# Exploring mutations in a minibinder against a MarR family regulator

The target is a DNA-binding MarR family transcriptional regulator from Pseudomonadota.

Target sequence: MHDGARLAAPEDRPLVCGDPTTCAGHGPDANCGDCGKGDVGNTLGLTVAILARRWAAHLDEVLAEAGFGVGQLAVLTLLQNRPAGLTQREAADLLAVSEAVMSTRTAALLSAGLVSRQTLIGDRRAHLLQITAEGRSAHDVWSKCLSCVQEQILESVGAEDLAVTQRTLEKIGAAVERLSEQEGRKLKPAPRRRPPAASGPRA

Starting binder sequence: SELIAKLLEYAKNNPDPDEAIAKLRKAKKDLEKQLKDVEASDDKDSDEGKAKIRALKAQITNIKAIIGIIRMRRRRLRRRAQ

Folding the sequences together gives this model.
């Protein structure tokens, strides 16, 4: 860690977080404009990563008795909104997971009969994943079971704070997506209620 | 699916998690027996047999998810009593 590397030359006045005379309005307690978002970003990024893991672990615990987790539920959610189906690659891209992770999730769902796989007409190497009637039932049941945990987690969060948080995370997510597109490698963000356009079939 | 919807509603409304788990495990065991019977039958590879196996597996999976949420609720209640 390079704590000392942040010390600026004398004419680059050092910024002190929370000092209203040196930092203009970036948040309730962090008003350091030039270094505040970078330093807040380091802390916020770690907080989001830890939160995501711990949140998912509680949700996974509910589905663990059935041998599943939120990863399989996410696949069912994705496919339920896309009855024409998706390839495994498309689903992996939309969920921002590796093809290896997607392969593992898909195998469990296929074995349980919650999704089906069909070879696309005209391309025997391409396989289309579709949710089954049993998968729709599982999605409904599992979502209702997880709703109880979600309500418990969010119990102390007011609706206004939740709405602000959702908007802020959407802005941050959009910025991350733009950086990924600039590098020519896309980290696919979770879909925000917008399914992929049906006009993009490879068949 | 009517069975699973009734069991979910029952589980959500039963204040006694041990009783709810016991009833759900009995329902699961009955379905597991039906699954074993179909898997041992001459019809297991027919279209009808495959569909029944798929439906039974999905029902068993859904009961297990319902048991999962009740176990979590029971764990919470036991910690608050400590």
């Amino acid at each position: 860690m390079h704590d000392g590397a942040r010390l600026a030359a004398p004419e680059d006045r050092p910024l002190v977080c929370g000092d209203p005379t040196t930092c203009a309005g970036h948040g309730p307690d962090a008003n350091c404009g030039d270094c505040g978002k970078g330093d807040v970003g380091n802390t916020l990024g770690l907080t989001v990563a830890i939160l995501a893991r711990r949140w998912a672990a509680h949700l996974d615990e509910v589905l663990a008795e059935a041998g599943f987790g939120v990863g399989q539920l996410a696949v069912l959610t994705l496919l339920q909104n896309r009855p024409a189906g998706l390839t495994q690659r498309e689903a992996a891209d939309l969920l921002a997971v590796s093809e290896a992770v997607m392969s593992t999730r898909t195998a469990a769902l296929l074995s349980a009969g919650l999704v089906s796989r069909q070879t696309l007409i005209g391309d025997r190497r391409a396989h289309l994943l579709q949710i089954t009637a049993e998968g729709r039932s599982a999605h409904d049941v599992w979502s209702k079971c997880l709703s109880c945990v979600q309500e418990q987690i969010l119990e102390s969060v007011g609706a206004e704070d939740l709405a602000v948080t959702q908007r802020t995370l959407e802005k941050i997510g959009a910025a991350v997506e733009r950086l990924s597109e600039q590098e020519g490698r896309k980290l696919k963000p979770a879909p925000r209620r917008r399914p992929p356009a049906a006009s993009g079939p490879r068949a | 699916s009517e069975l699973i919807a009734k069991l979910l509603e029952y589980a959500k409304n039963n204040p006694d998690p041990d009783e709810a788990i016991a009833k759900l495990r009995k329902a699961k065991k009955d379905l597991e027996k039906q699954l074993k019977d179909v898997e041992a039958s001459d019809d297991k590879d027919s279209d009808e047999g495959k569909a029944k196996i798929r439906a039974l597996k999905a029902q068993i999976t859904n009961i297990k998810a319902i048991i999962g949420i009740i176990r979590m609720r029971r764990r919470r209640l036991r910690r608050r009593a400590q």

All structures and effects described here are a model's predictions, plausible but untested by experiment.

## Design 1: K57A/I66T/R75K

K57A/I66T/R75K, on binder helix 3, seems to hurt predicted binding badly. In the parent sequence, K57 grazes target S111 and A112, I66 rests against target V141, and R75 forms a salt bridge with target E61. The model cannot place the mutant reliably, so no single mutation can be blamed.

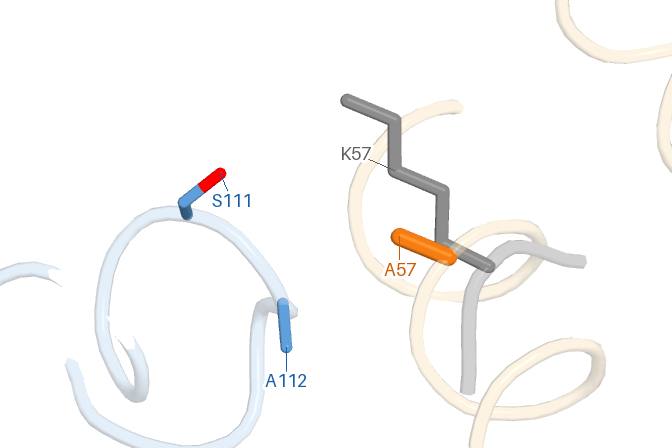
K57A near target S111 and A112, with the old side chain gray, the new one orange and target residues blue. Here and below, any dashes link polar atoms that lie close in one sampled model; the discussion ignores those that don't recur across predictions.

## Design 2: R54K/A65E

R54K/A65E is worth a look, because it sharply impairs modelled binding. Before mutation, R54 pairs with target E134, while A65 sits lightly against target V62, L63 and W142. No dependable complex emerges; burying a charge among those nonpolar residues is one possible cause.

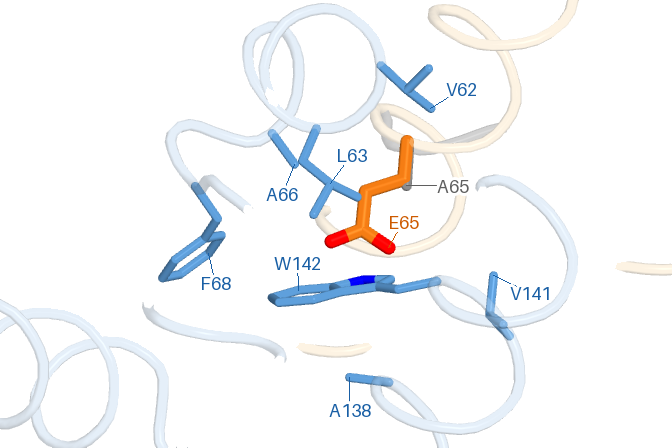
A65E, overlaid on the parent pose, near target V62, L63 and W142.

## Design 3: A58R/K64W

In the A58R/K64W variant, the predicted interaction is greatly weakened. The parent sequence sets A58 against target E134 and K64 against target E65 and A66. Both replacements are bulkier and may crowd the interface, though their placement is uncertain.

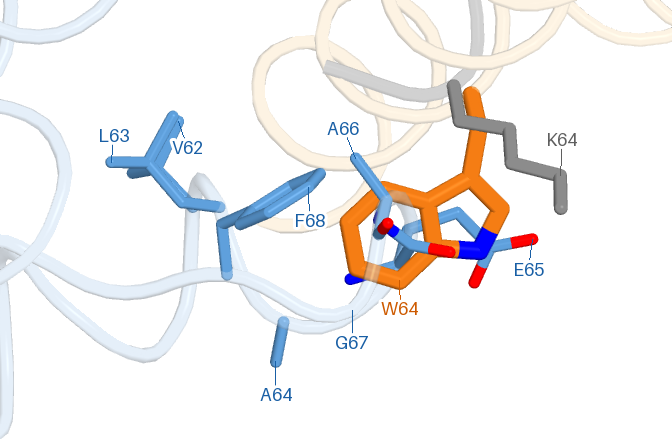
K64W, overlaid on the parent pose, near target E65 and A66.

## Design 4: N62I/A65Y/M72S

The model suggests that N62I/A65Y/M72S leaves affinity far lower, with no clear binding mode. Isoleucine cannot reproduce the hydrogen bonds from N62 to target S137 and W142, tyrosine needs much more room than A65, and serine offers little to replace M72 against target V62 and V149. Any of these could contribute.

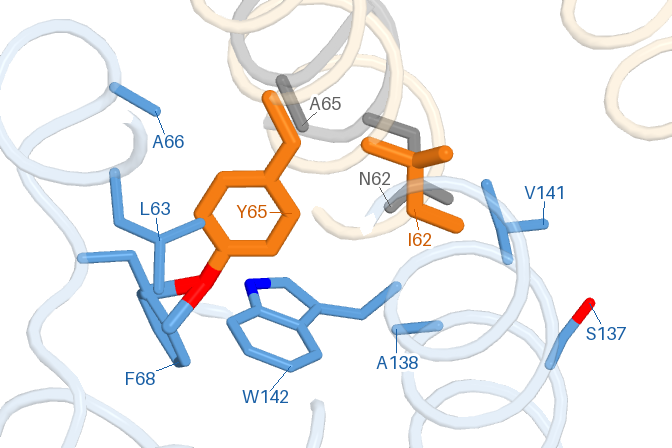
A65Y and N62I near target F68, S137 and W142.

## Design 5: A65W/R76Q

A65W/R76Q appears very damaging to computed binding, and no trustworthy pose results. Tryptophan may not fit where A65 already brushes the target, but the design also replaces R76, a hydrogen-bond donor to target Q152.

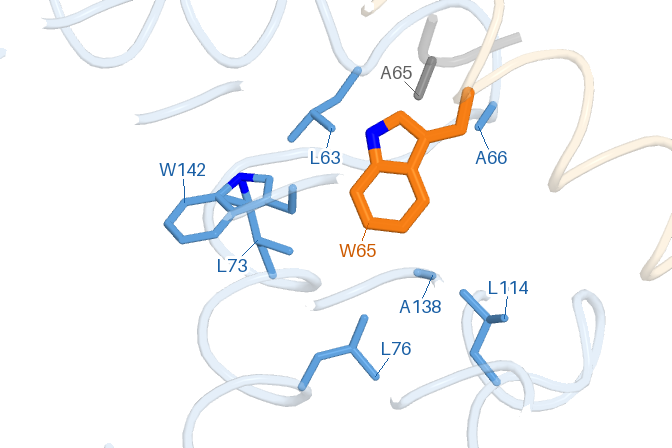
A65W near target L63, A66 and W142.

## Design 6: I66V/R76Y

I66V/R76Y deserves attention, because it strongly impairs predicted binding. Valine, a carbon smaller, only skims target V141 where isoleucine packs against it. Y76 trades arginine's hydrogen bond to target Q152 for packing there and a hydrogen bond to target E155. This design alone cannot separate the two effects.

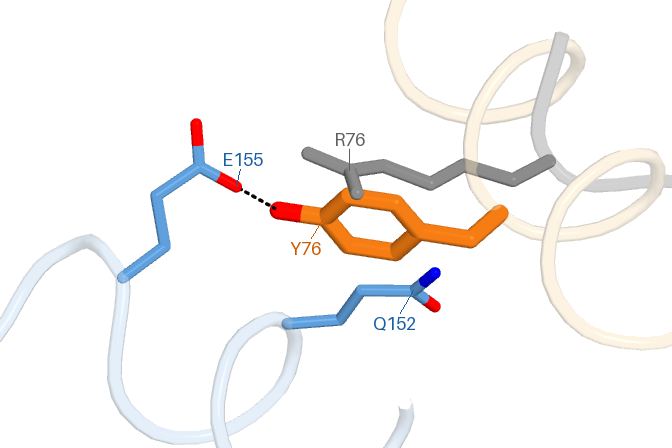
R76Y beside target Q152 and E155.

## Design 7: I4L/N62E

With I4L/N62E, the modelled interaction is much weaker. On binder helix 1, L4 leaves target V141 and just reaches target K144. E62 still meets V141 but loses asparagine's hydrogen bonds to target S137 and W142. The binder also shifts, gaining some contacts while T61 parts from target F68, which suggests that the original residues help position it.

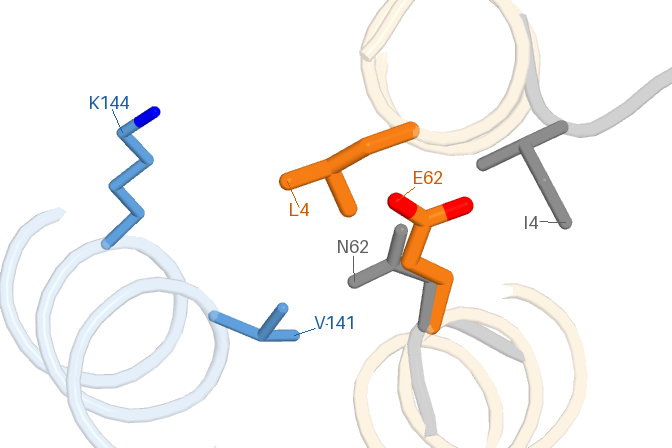
N62E and I4L near target V141 and K144, with the old binder overlaid on the new pose.

## Design 8: A55E/A58R

According to the model, A55E/A58R leaves affinity far below that of the parent sequence. Both alanines lie by target E134, where glutamate could be repelled and arginine, despite its complementary charge, may lack room. Without a reliable structure, both ideas remain inferences.

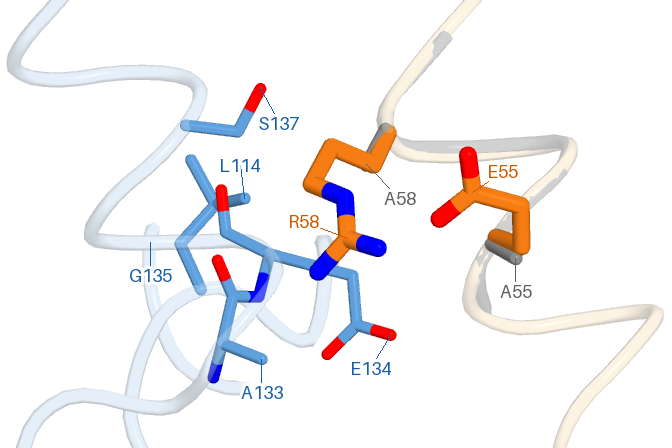
A58R and A55E, overlaid on the parent pose, around target E134.

## Design 9: L8S/R71L/R75P

L8S/R71L/R75P seems to harm predicted binding severely, leaving the pose unresolved. It removes the leucine lying against target K144 and the arginines that pair with target E65 and E61. Proline may also distort binder helix 3.

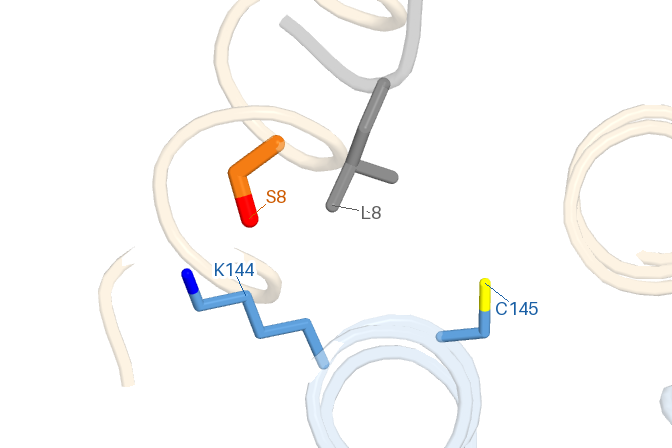
L8S, overlaid on the parent pose, near target K144 and C145.

## Design 10: R76Y

R76Y is instructive, because it hardly moves modelled binding. The hydrogen bond to target Q152 gives way to a glancing contact, so it appears dispensable. Comparison with design 6 now points to I66V as the costly mutation there, probably through looser packing on target V141. The starting binder remains the parent sequence.

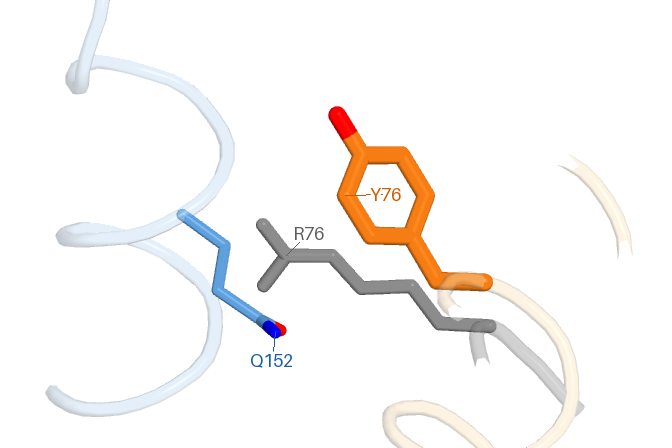
R76Y beside target Q152.

## Design 11: T61I/R76Y/R80K

In the T61I/R76Y/R80K variant, the predicted interaction is greatly strengthened. Like threonine, I61 lies against target F68 and W142, but it offers these aromatic rings a larger, wholly nonpolar surface. Y76 rests on target Q152, and position 80 has no lasting contact before or after. T61I is the likeliest contributor, though it is not tested alone. All three mutations enter the parent sequence.

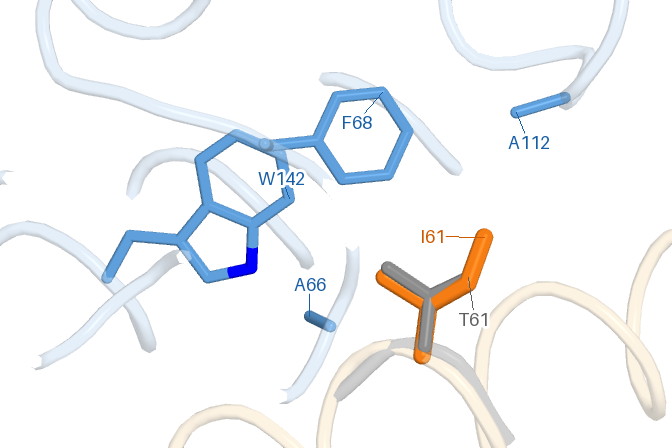
T61I beside target F68 and W142.

## Design 12: I4Y/L8Y

The model suggests that I4Y/L8Y leaves affinity much lower than before. Y4 keeps the contact with target V141, position 8 switches from target K144 to C148, and distant Y76 loses its packing on target Q152. Two large rings on helix 1 may disturb how the binder sits, and neither is kept.

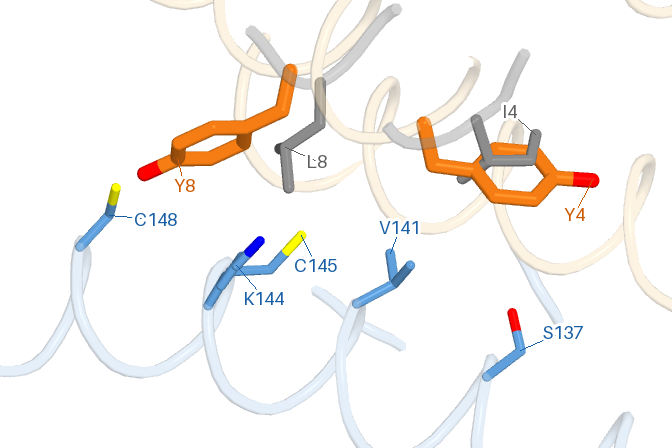
L8Y and I4Y near target V141, K144 and C148.

## Design 13: M72D

M72D seems to help predicted binding. Methionine packs against target H58, E61, V62 and V149. Aspartate keeps both valine contacts and adds hydrogen bonds to target H58 and Q152, which plausibly outweigh the lost contact between binder I69 and target V62. M72D is carried forward.

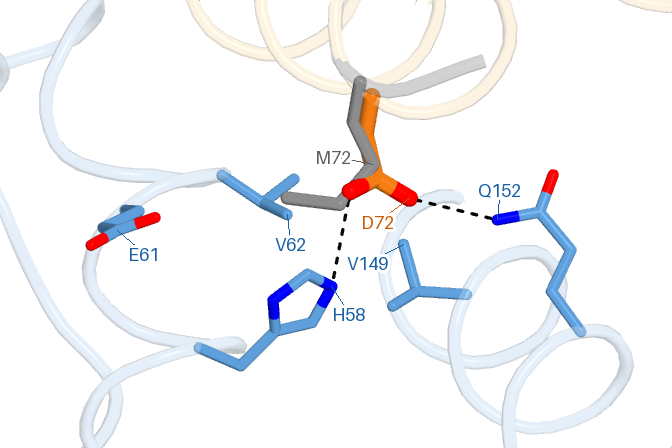
M72D among target H58, V62, V149 and Q152.

## Design 14: R71Y

R71Y merits a look, because it leaves computed binding essentially unchanged. The salt bridge to target E65 becomes a packing contact, and binder I69 regains target V62. These changes may offset each other, and the parent sequence keeps R71.

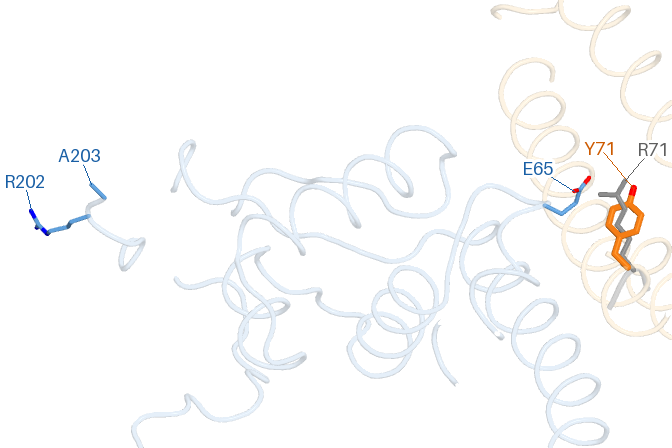
R71Y with target E65, R202 and A203.

## Design 15: K12M/I69M

With K12M/I69M, the modelled interaction is stronger. The partners stay the same: position 12, on helix 1, meets target C148, and position 69 meets target C145 and C148. Flexible, nonpolar methionines may fit these cysteines better, but the contacts alone do not explain the gain. Both mutations join the parent sequence.

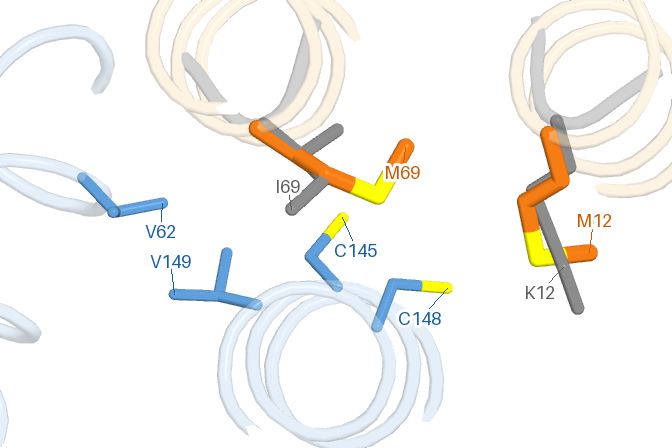
I69M and K12M near target C145 and C148.

## Design 16: R71K

The model indicates that R71K leaves affinity about where it is. Lysine preserves the positive charge and the salt bridge to target E65, and its added packing there brings no evident benefit. The parent sequence is unchanged.

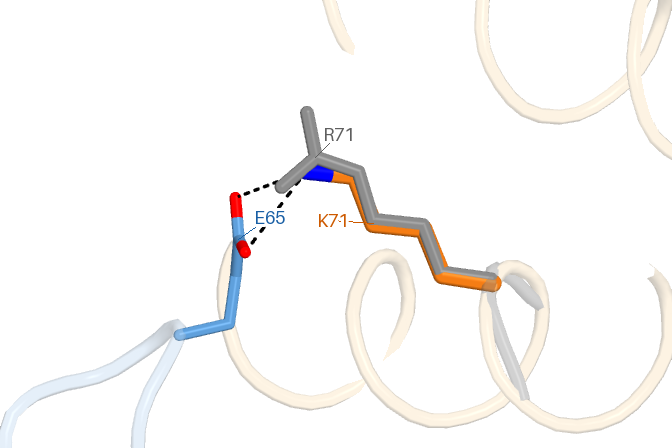
R71K beside target E65.

## Design 17: M12K/K52R/D72F

M12K/K52R/D72F seems to matter little for predicted binding. K12 still touches target C148, and position 52 stays without a stable partner. F72 gives up aspartate's hydrogen bonds but packs against target V62, V149, Q152 and I153, while gains elsewhere include a salt bridge from R75 to target E61. Gains and losses may cancel, and the mutations are not adopted.

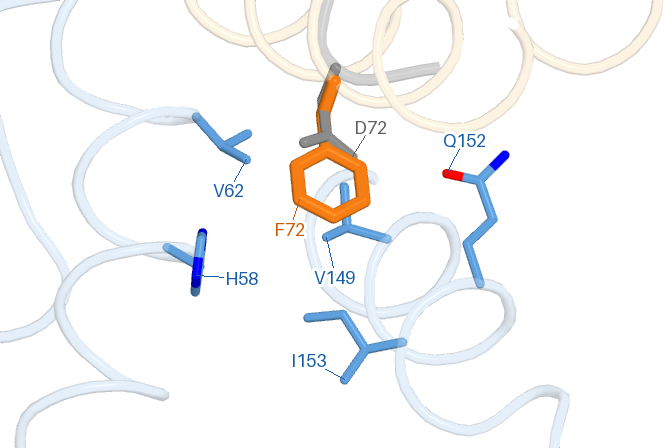
D72F among target V62, V149, Q152 and I153.

## Design 18: I61W/M69W/D72V

I61W/M69W/D72V is worth examining, because it greatly impairs predicted binding. W61 keeps target F68 but exchanges target W142 for A66 and A112. W69 stays on the target cysteines while binder M12 loses C148, and V72 cannot hydrogen-bond to target H58 or Q152. Excess bulk and lost polar contacts may both contribute, even though R75 regains target E61.

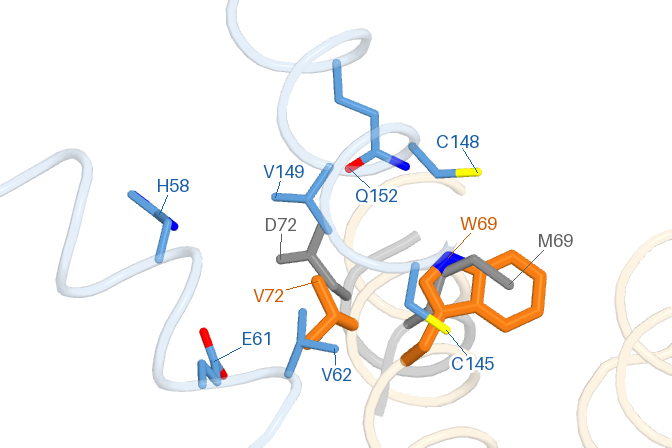
D72V and M69W near target H58, V62, C145 and C148.

## What the predictions favor

The best design overall is design 15, which carries K12M/T61I/I69M/M72D/R76Y/R80K and is predicted to bind far better than the start, with a confidently modelled interface.

Final binder sequence: SELIAKLLEYAMNNPDPDEAIAKLRKAKKDLEKQLKDVEASDDKDSDEGKAKIRALKAQIINIKAIIGMIRDRRRYLRRKAQ

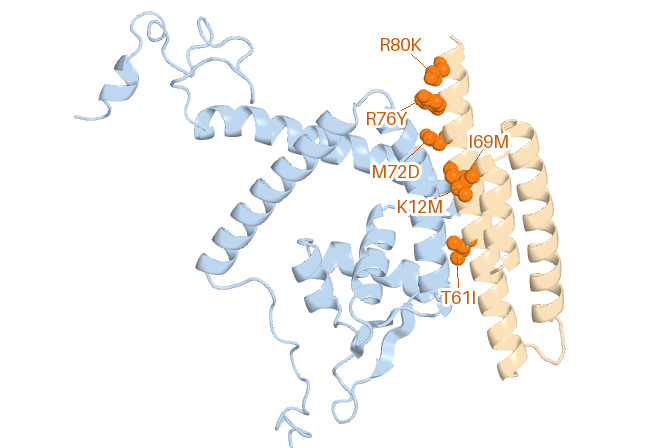
The final complex, with the target pale blue, the binder pale orange and side chains that differ from the start as orange spheres.

The predictions favor an interface carried by binder helix 3, with a nonpolar center: I61 on target F68 and W142, I66 on target V141 and C145, and M69 on target C145 and C148. From helix 1, L8 and M12 add packing on target K144 and C148.

Polar side chains complete the fit. N62 hydrogen-bonds to target S137 and W142, and D72 to target H58 and Q152, although phenylalanine at 72 is tolerated in one combination. Positions 71 and 76 are more forgiving, each accepting arginine or tyrosine. In the final model, Y76 and K80 both reach target E155.

The predictions argue against shortening I66. They also disfavor designs that put large or charged residues at A58 or A65, replace N62, or add bulky aromatics at 4 and 8 or at 61 and 69, though these warnings all come from combined mutations.